Researcher: The surface this binder covers is a patch of helices, with adjoining loops and a short stretch of strand, on a DUF1284 domain-containing protein from Clostridium.

The target sequence, possibly one domain of that protein, is: MLKLRPHHINCLFFYRGNGYSKEFVDKMSEIHKKIKLDPRCRVLIVNGCDDICVSCPNRDEGKCVTENKVIGLDNKTLKEFGLELKEYNFSDFIENIYSIYTESNLYTICSECEWFKKGICKKEIIEEHKRYWIK

The starting design, a 66-residue minibinder, is: NEFIRRTIRILKSIIRSLQEILLFLRKQNEKNPSEGYSKMISRLEDIKYRIRRILFSLIRILRRLQ

Backbone model:
Amino acid sequence: MLKLRPHHINCLFFYRGNGYSKEFVDKMSEIHKKIKLDPRCRVLIVNGCDDICVSCPNRDEGKCVTENKVIGLDNKTLKEFGLELKEYNFSDFIENIYSIYTESNLYTICSECEWFKKGICKKEIIEEHKRYWIK
Amino acid sequence: NEFIRRTIRILKSIIRSLQEILLFLRKQNEKNPSEGYSKMISRLEDIKYRIRRILFSLIRILRRLQ
């Protein structure tokens, strides 16, 4: 069973092979490919570190220096998408979140996110990524 | 099944409209903060949250019927 913290649902929508490090990119790419091949993959939405966080380089000194900000992103995501800390099929996210994804979601959840500030997650690619996931 | 699919389409359309309105209100509240904007945002967010909960339930029901 794949464990995801809430805001990683948003990150997976925009993922194109970018990341903090080779370890992060390898892990994110593995998960992204698995989900695309089998969208009925069971997902547990968790509070705190998930299967992606294990490879996150923000533990440079053995701790997460951005955990408070990341918790904020998680809380915004739960509220924005009507999610609970429970099991889903990933296809639930594709159908209910990605298919109606708009700039409003990105602005509300990701305004404080490092990837958003870097322009990786941006409104100009939303429609392309919707088409990629909704097929 | 067709009734459920139609209801899902309607709810998604409502969510998209709410998202457009919320984006506008949030940008206005950022420029000129006001309690009025904040209250409208909070009310619309609550409505959207409730609609999304219904949407998740309907999609699961539709999946079981297929």

Modeller: The binder lays two helices across that patch. Every structure and effect discussed here is computed, not measured. Each step is compared with the parent sequence, meaning the best design so far.

Researcher: F56W changes binder helix 2, where Phe56 rests against target Leu83, Tyr88, Asp92, Asn96 and Ile97. Suppose I claim this variant binds better than the parent. Do you agree?

Modeller: I agree, it is predicted to bind better, and it becomes the parent sequence. Trp56 keeps most of those neighbours, reaches target Gly82 and Phe93, and hydrogen bonds to the backbone of target Phe81. The larger ring probably fills this partly hydrophobic site better, while its NH offers a donor that phenylalanine lacks.

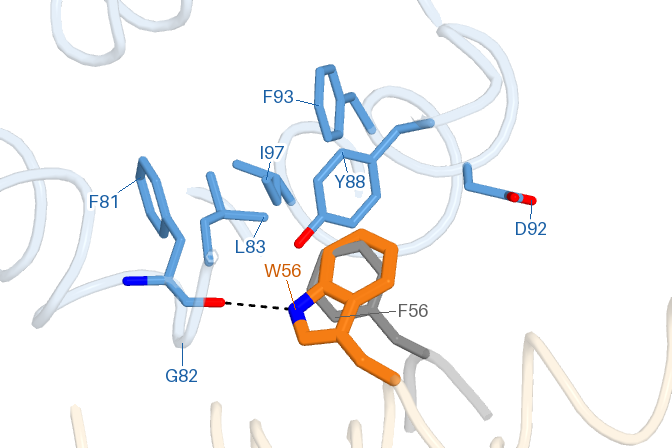
F56W, with the old side chain gray, the new one orange, and target residues including Phe81, Tyr88 and Phe93 blue. Each close-up shows one of several predicted models, with close polar atoms joined by dashes; the text goes by what most predictions agree on, which may be fewer bonds.

Researcher: In Q19Y/Y49T, binder Gln19 on helix 1 starts out hydrogen bonded to target Ile100, Thr102, Ser104 and Asn105, while Tyr49 on helix 2 lies against target Lys79 and Gly82. Can the pair be regarded as beneficial?

Modeller: No, it is predicted to be severely detrimental, so the parent stays. Tyr19 touches target Ile100 and Asn105 but hydrogen bonds only to the latter, and Thr49 merely grazes Lys79. Either the reduced polar network or the lost packing could be responsible.

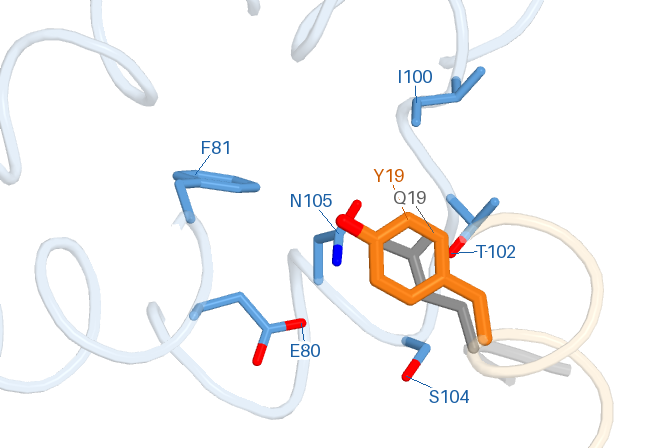
Q19Y beside target Ile100, Thr102, Ser104 and Asn105.

Researcher: I15W replaces binder Ile15, which touches target Ile100 from helix 1. How does the binder then compare with the parent?

Modeller: It binds worse in the prediction and is set aside. Trp15 adds contact with target Phe81 and Asn105, but binder Gln19, a helical turn away, loses its hydrogen bonds to target Ile100 and Ser104. The bulky ring may disturb its neighbour.

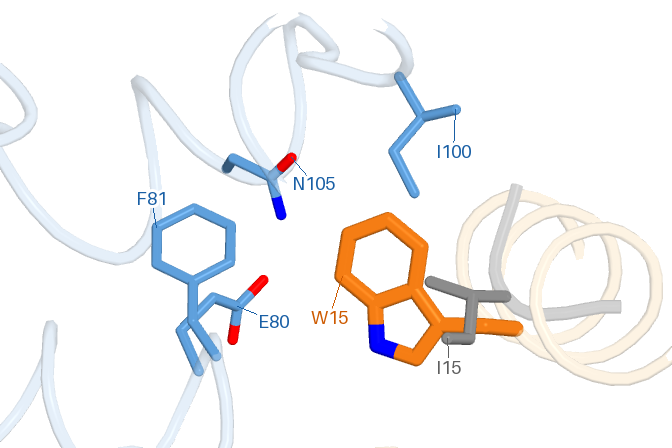
I15W with target Phe81, Ile100 and Asn105.

Researcher: Q19L/R53Y alters that hydrogen-bonding glutamine and binder Arg53 on helix 2, which bonds to the backbone of target Gly82 and forms a salt bridge with target Glu84. Agree or disagree that this binds better?

Modeller: Disagree; predicted binding is far worse, and neither mutation is kept. Leu19 sits against target Thr102, Ser104 and Asn105, but its side chain cannot hydrogen bond. Tyr53 finds no lasting partner. Both helices lose polar contacts, which likely explains the drop, though their shares cannot be separated.

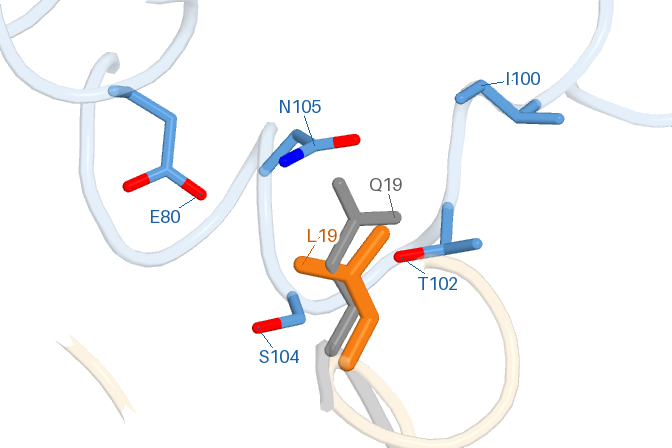
Q19L near target Thr102, Ser104 and Asn105.

Researcher: R52L/I59H changes helix 2. Binder Arg52 lies on target Phe81 and bonds to the backbones of target Glu80 and Asn96, while binder Ile59 touches target Asp92 and Asn96. Is that beneficial for engaging the target?

Modeller: No, it is predicted to be inconsequential, and the parent stands. Leu52 covers target Phe81 and Gly82, and His59 hydrogen bonds to Asp92 and Asn96. The new contacts may offset those lost.

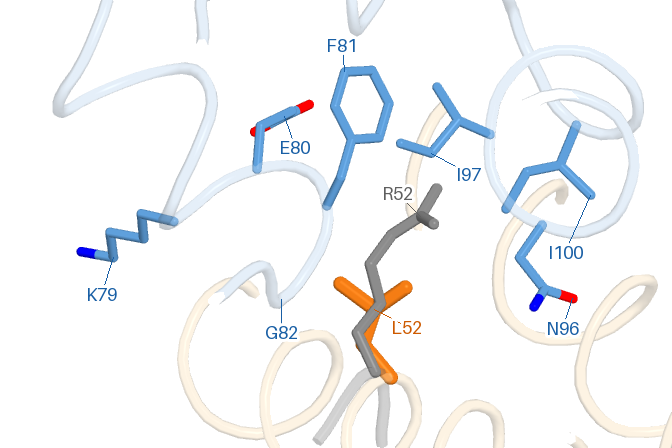
R52L among target Glu80, Phe81, Gly82 and Asn96.

Researcher: Binder Arg16 on helix 1 only brushes target Ile100. Following R16L, how does binding compare?

Modeller: The modelled binding is comparable, so arginine stays. Leu16 settles against Ile100, but this small hydrophobic contact apparently adds little.

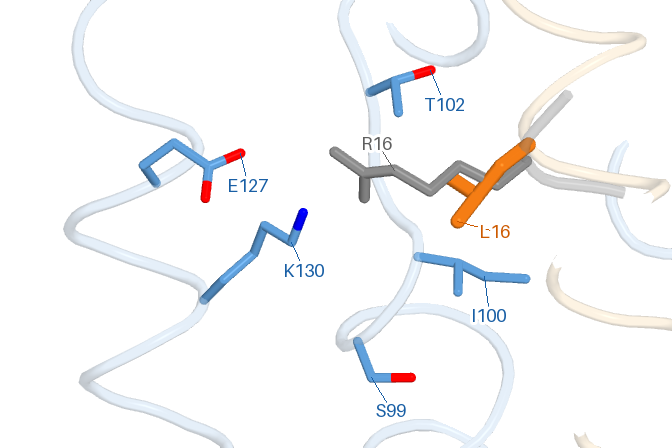
R16L with target Ile100, Thr102 and Lys130.

Researcher: R60H replaces binder Arg60 on helix 2, which skims target Lys86, Glu87 and Tyr88. Would you agree that it makes a better binder?

Modeller: I disagree; it is predicted to be about equal and is not adopted. His60 has no stable contact with the target, and there was probably little to lose.

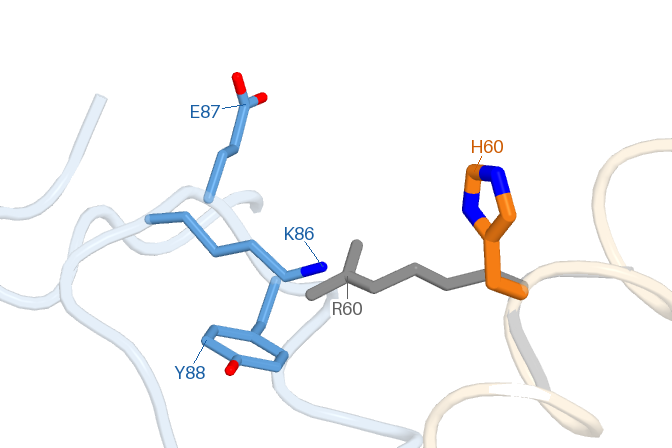
R60H near target Lys86, Glu87 and Tyr88.

Researcher: W56Y replaces the binder tryptophan that bonds to the backbone of target Phe81 and nestles among target residues including Leu83, Phe93 and Ile97. Can it be called beneficial?

Modeller: No, the computed effect is detrimental, and Trp56 remains. Tyr56 preserves the backbone hydrogen bond but no longer reaches Phe93 or Ile97. This suggests that a donor alone is insufficient, and that tryptophan's broad hydrophobic face matters.

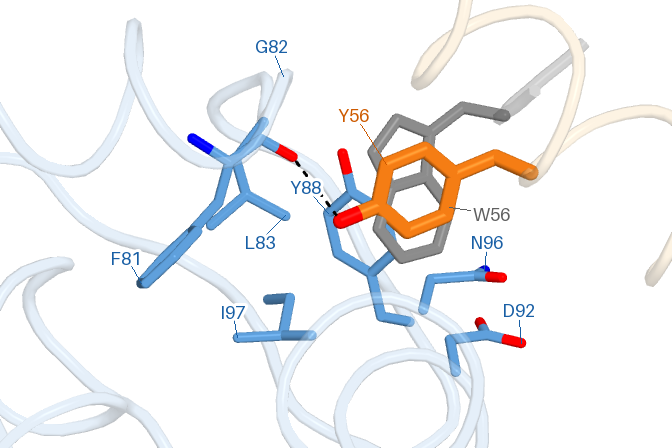
W56Y among target Phe81, Leu83, Tyr88 and Ile97.

Researcher: Binder Lys27 on helix 1 pairs with target Glu103 but also lies near the like charge of target Lys123. How does K27L compare with the parent?

Modeller: It is expected to bind comparably, leaving the parent unchanged. Leu27 leans on target Tyr107. Removing the charge gives up both an attraction and a repulsion, which may roughly cancel.

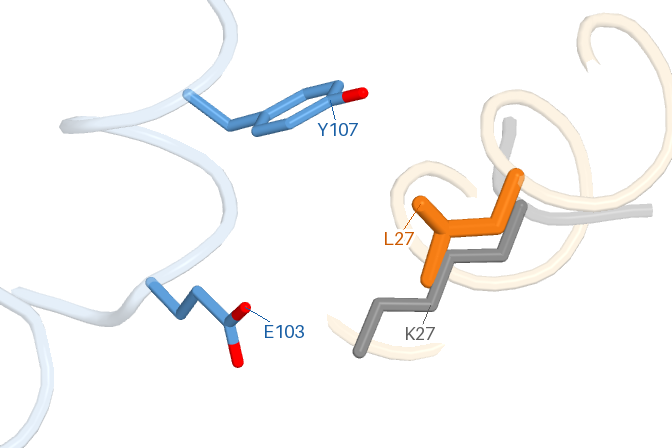
K27L beside target Glu103 and Tyr107.

Researcher: R52L by itself removes the binder arginine that touches target Phe81 and bonds to the backbones of target Glu80 and Asn96. I claim it binds better. Agree or disagree?

Modeller: Disagree; the prediction is about equal, so it is not carried forward. Leu52 again meets target Phe81 and Gly82. Nonpolar packing seems able to replace arginine's hydrogen bonds without help from binder His59.

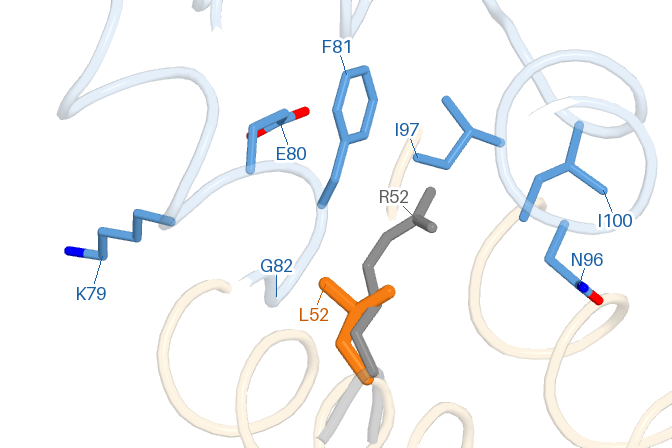
R52L with target Glu80, Phe81, Gly82 and Asn96.

Researcher: T7R/R52Y changes that same arginine, with its hold on target Glu80, Phe81 and Asn96, along with binder Thr7 on helix 1, which has no regular target partner. Is this beneficial?

Modeller: Yes, it is predicted to be beneficial, and both mutations join the parent sequence. Tyr52 lies against Glu80 and Phe81 and bonds to the Asn96 backbone. Binder Lys48 gains a bond to the Glu80 backbone, and binder Leu55 now touches Asn96. Tyrosine's mix of ring packing and hydrogen bonding is a plausible reason, since Arg7 forms no steady contact, but neither mutation appears alone, so the credit stays with the pair.

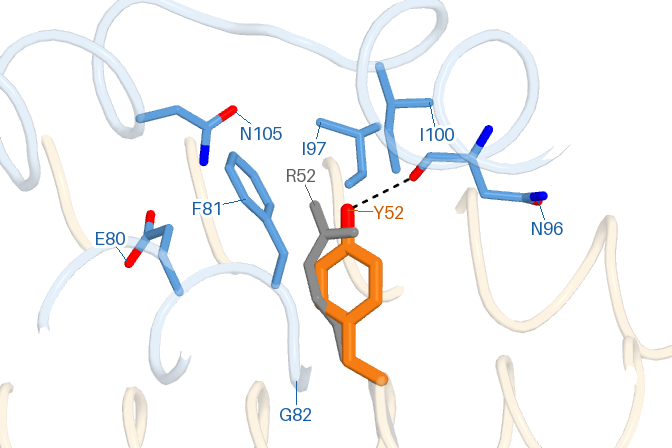
R52Y among target Glu80, Phe81, Asn96 and Ile100.

Researcher: I15V shortens binder Ile15, still resting on target Ile100. How does it compare with the new parent?

Modeller: Predicted binding is comparable, and isoleucine stays. Val15 keeps the Ile100 contact. Considering the tryptophan result too, this position seems to suit a compact hydrophobic side chain.

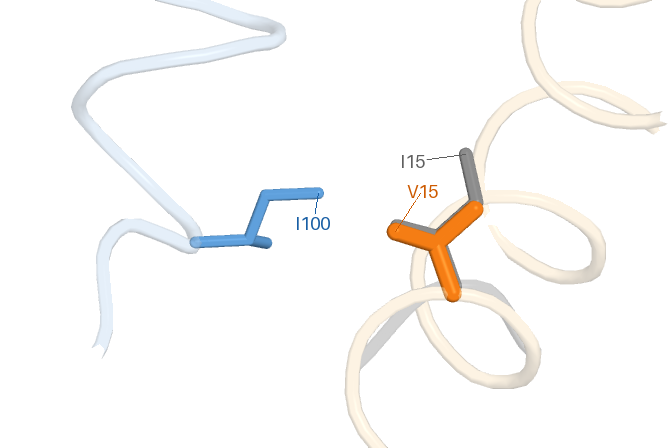
I15V next to target Ile100.

Researcher: Y52K/R53K replaces binder Tyr52, on target Glu80, Phe81 and Asn96, and binder Arg53, on target Gly82 and Glu84. Do you agree that this variant is the better binder?

Modeller: I disagree; it is predicted to bind far worse and is dropped. Lys52 touches Phe81 and bonds to the Glu80 backbone but loses Asn96. Lys53 keeps the Glu84 salt bridge without arginine's packing or its Gly82 hydrogen bond. Positive charge alone appears insufficient here, although either mutation could dominate the loss.

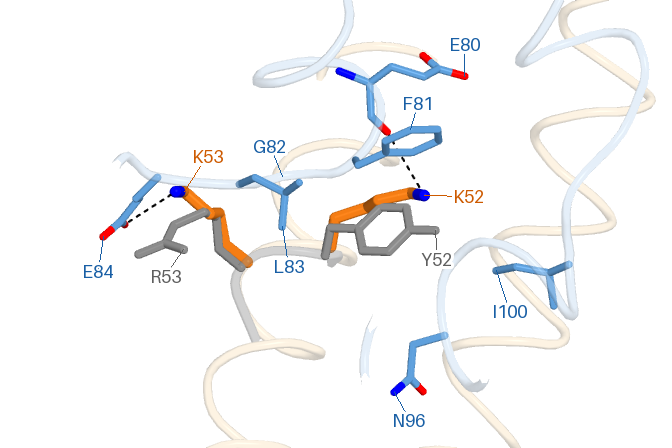
Y52K/R53K with target Glu80, Phe81, Gly82, Glu84 and Asn96.

Researcher: R63D reverses the charge of binder Arg63, which forms salt bridges with target Asp92 and Glu95 near the end of helix 2. Can that be regarded as beneficial?

Modeller: No, it is computed to be inconsequential, and the parent is retained. Asp63 loses both bridges and sits near the like charge of Asp92. The contacts do not explain why this is tolerated.

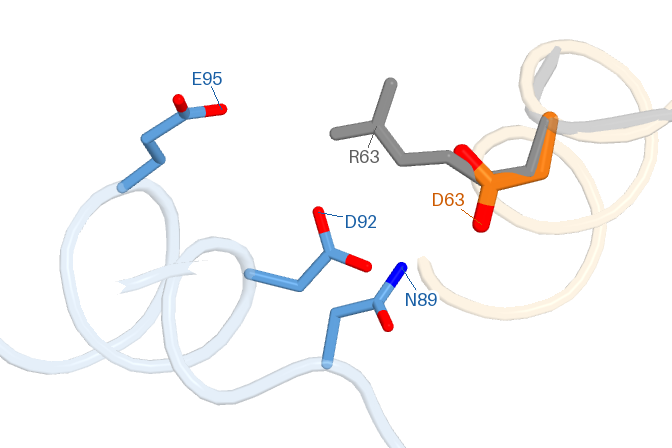
R63D near target Asn89, Asp92 and Glu95.

Researcher: Binder Tyr49 rests on target Lys79 and Gly82. After Y49R, how does binding compare?

Modeller: It is predicted to be similar, so tyrosine stays. Arg49 still lies along Lys79, although binder Arg53 loses its salt bridge to target Glu84. An aromatic ring seems unnecessary here, perhaps because a long side chain supplies enough packing.

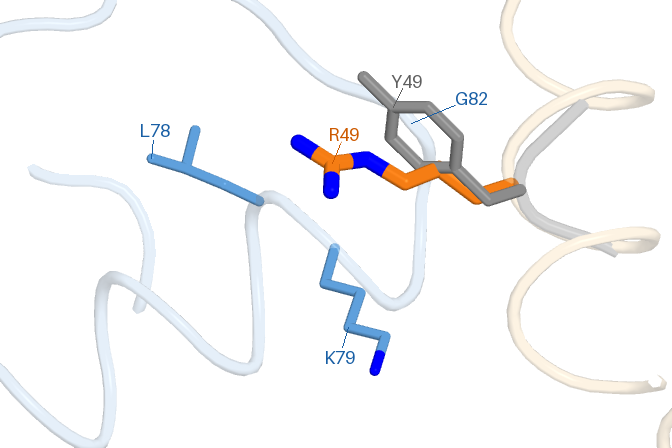
Y49R beside target Leu78, Lys79 and Gly82.

Researcher: In R16H/K48E, binder Arg16 starts on target Ile100, close to target Lys130. Binder Lys48 on helix 2 holds target Glu80 through a salt bridge and a backbone hydrogen bond. Agree or disagree that the variant binds better?

Modeller: Disagree; modelled binding is far worse, and the parent stands. His16 only grazes target Ile100 and Thr102, while Glu48 faces the negative Glu80. Binder Tyr52 also loses contact with Glu80, and binder Gln19 loses its bond to Ile100. Charge repulsion is a likely contributor, but its effect is not separated from that of R16H.

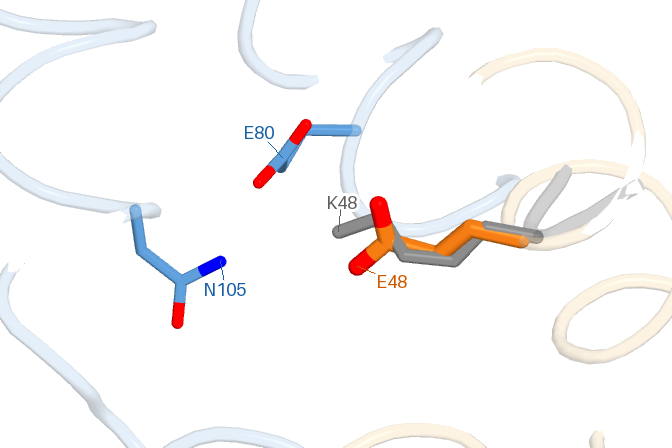
K48E with target Glu80 and Asn105.

Researcher: Which design comes out best overall?

Modeller: T7R/R52Y/F56W, which is predicted to bind far better than the starting design and has a confidently modelled interface.

Its sequence is: NEFIRRRIRILKSIIRSLQEILLFLRKQNEKNPSEGYSKMISRLEDIKYRIYRILWSLIRILRRLQ

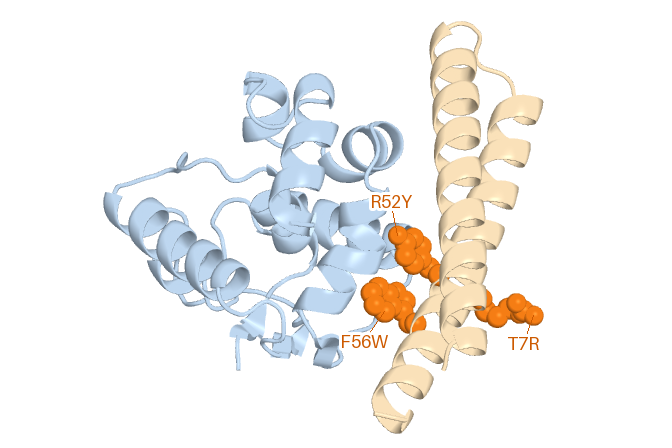
The whole final complex, with the target pale blue, the binder pale orange and the side chains changed by T7R/R52Y/F56W as orange spheres.

Researcher: So what does this target want from a binder?

Modeller: On binder helix 2, the predictions favor side chains that both pack and hydrogen bond to the target's backbone. The clearest case is Trp56, which reaches target Phe93 and Ile97 and outperforms phenylalanine and tyrosine. They also favor Tyr52 over target Phe81, Arg53 at target Gly82 and Glu84, and a positive Lys48 facing target Glu80. On helix 1, they favor a polar Gln19 bonding along the target from Ile100 to Asn105. Those four preferences rest on paired mutations, so they are less certain.

Binder position 15 is best kept compact and hydrophobic, while positions 16, 27, 49, 60 and 63 each tolerate a single substitution without predicted gain. The things to avoid, as modelled, are bulk at 15 and a smaller ring at 56, and probably also leucine or tyrosine at 19, an acid at 48, and replacements that strip away the contacts of Arg53.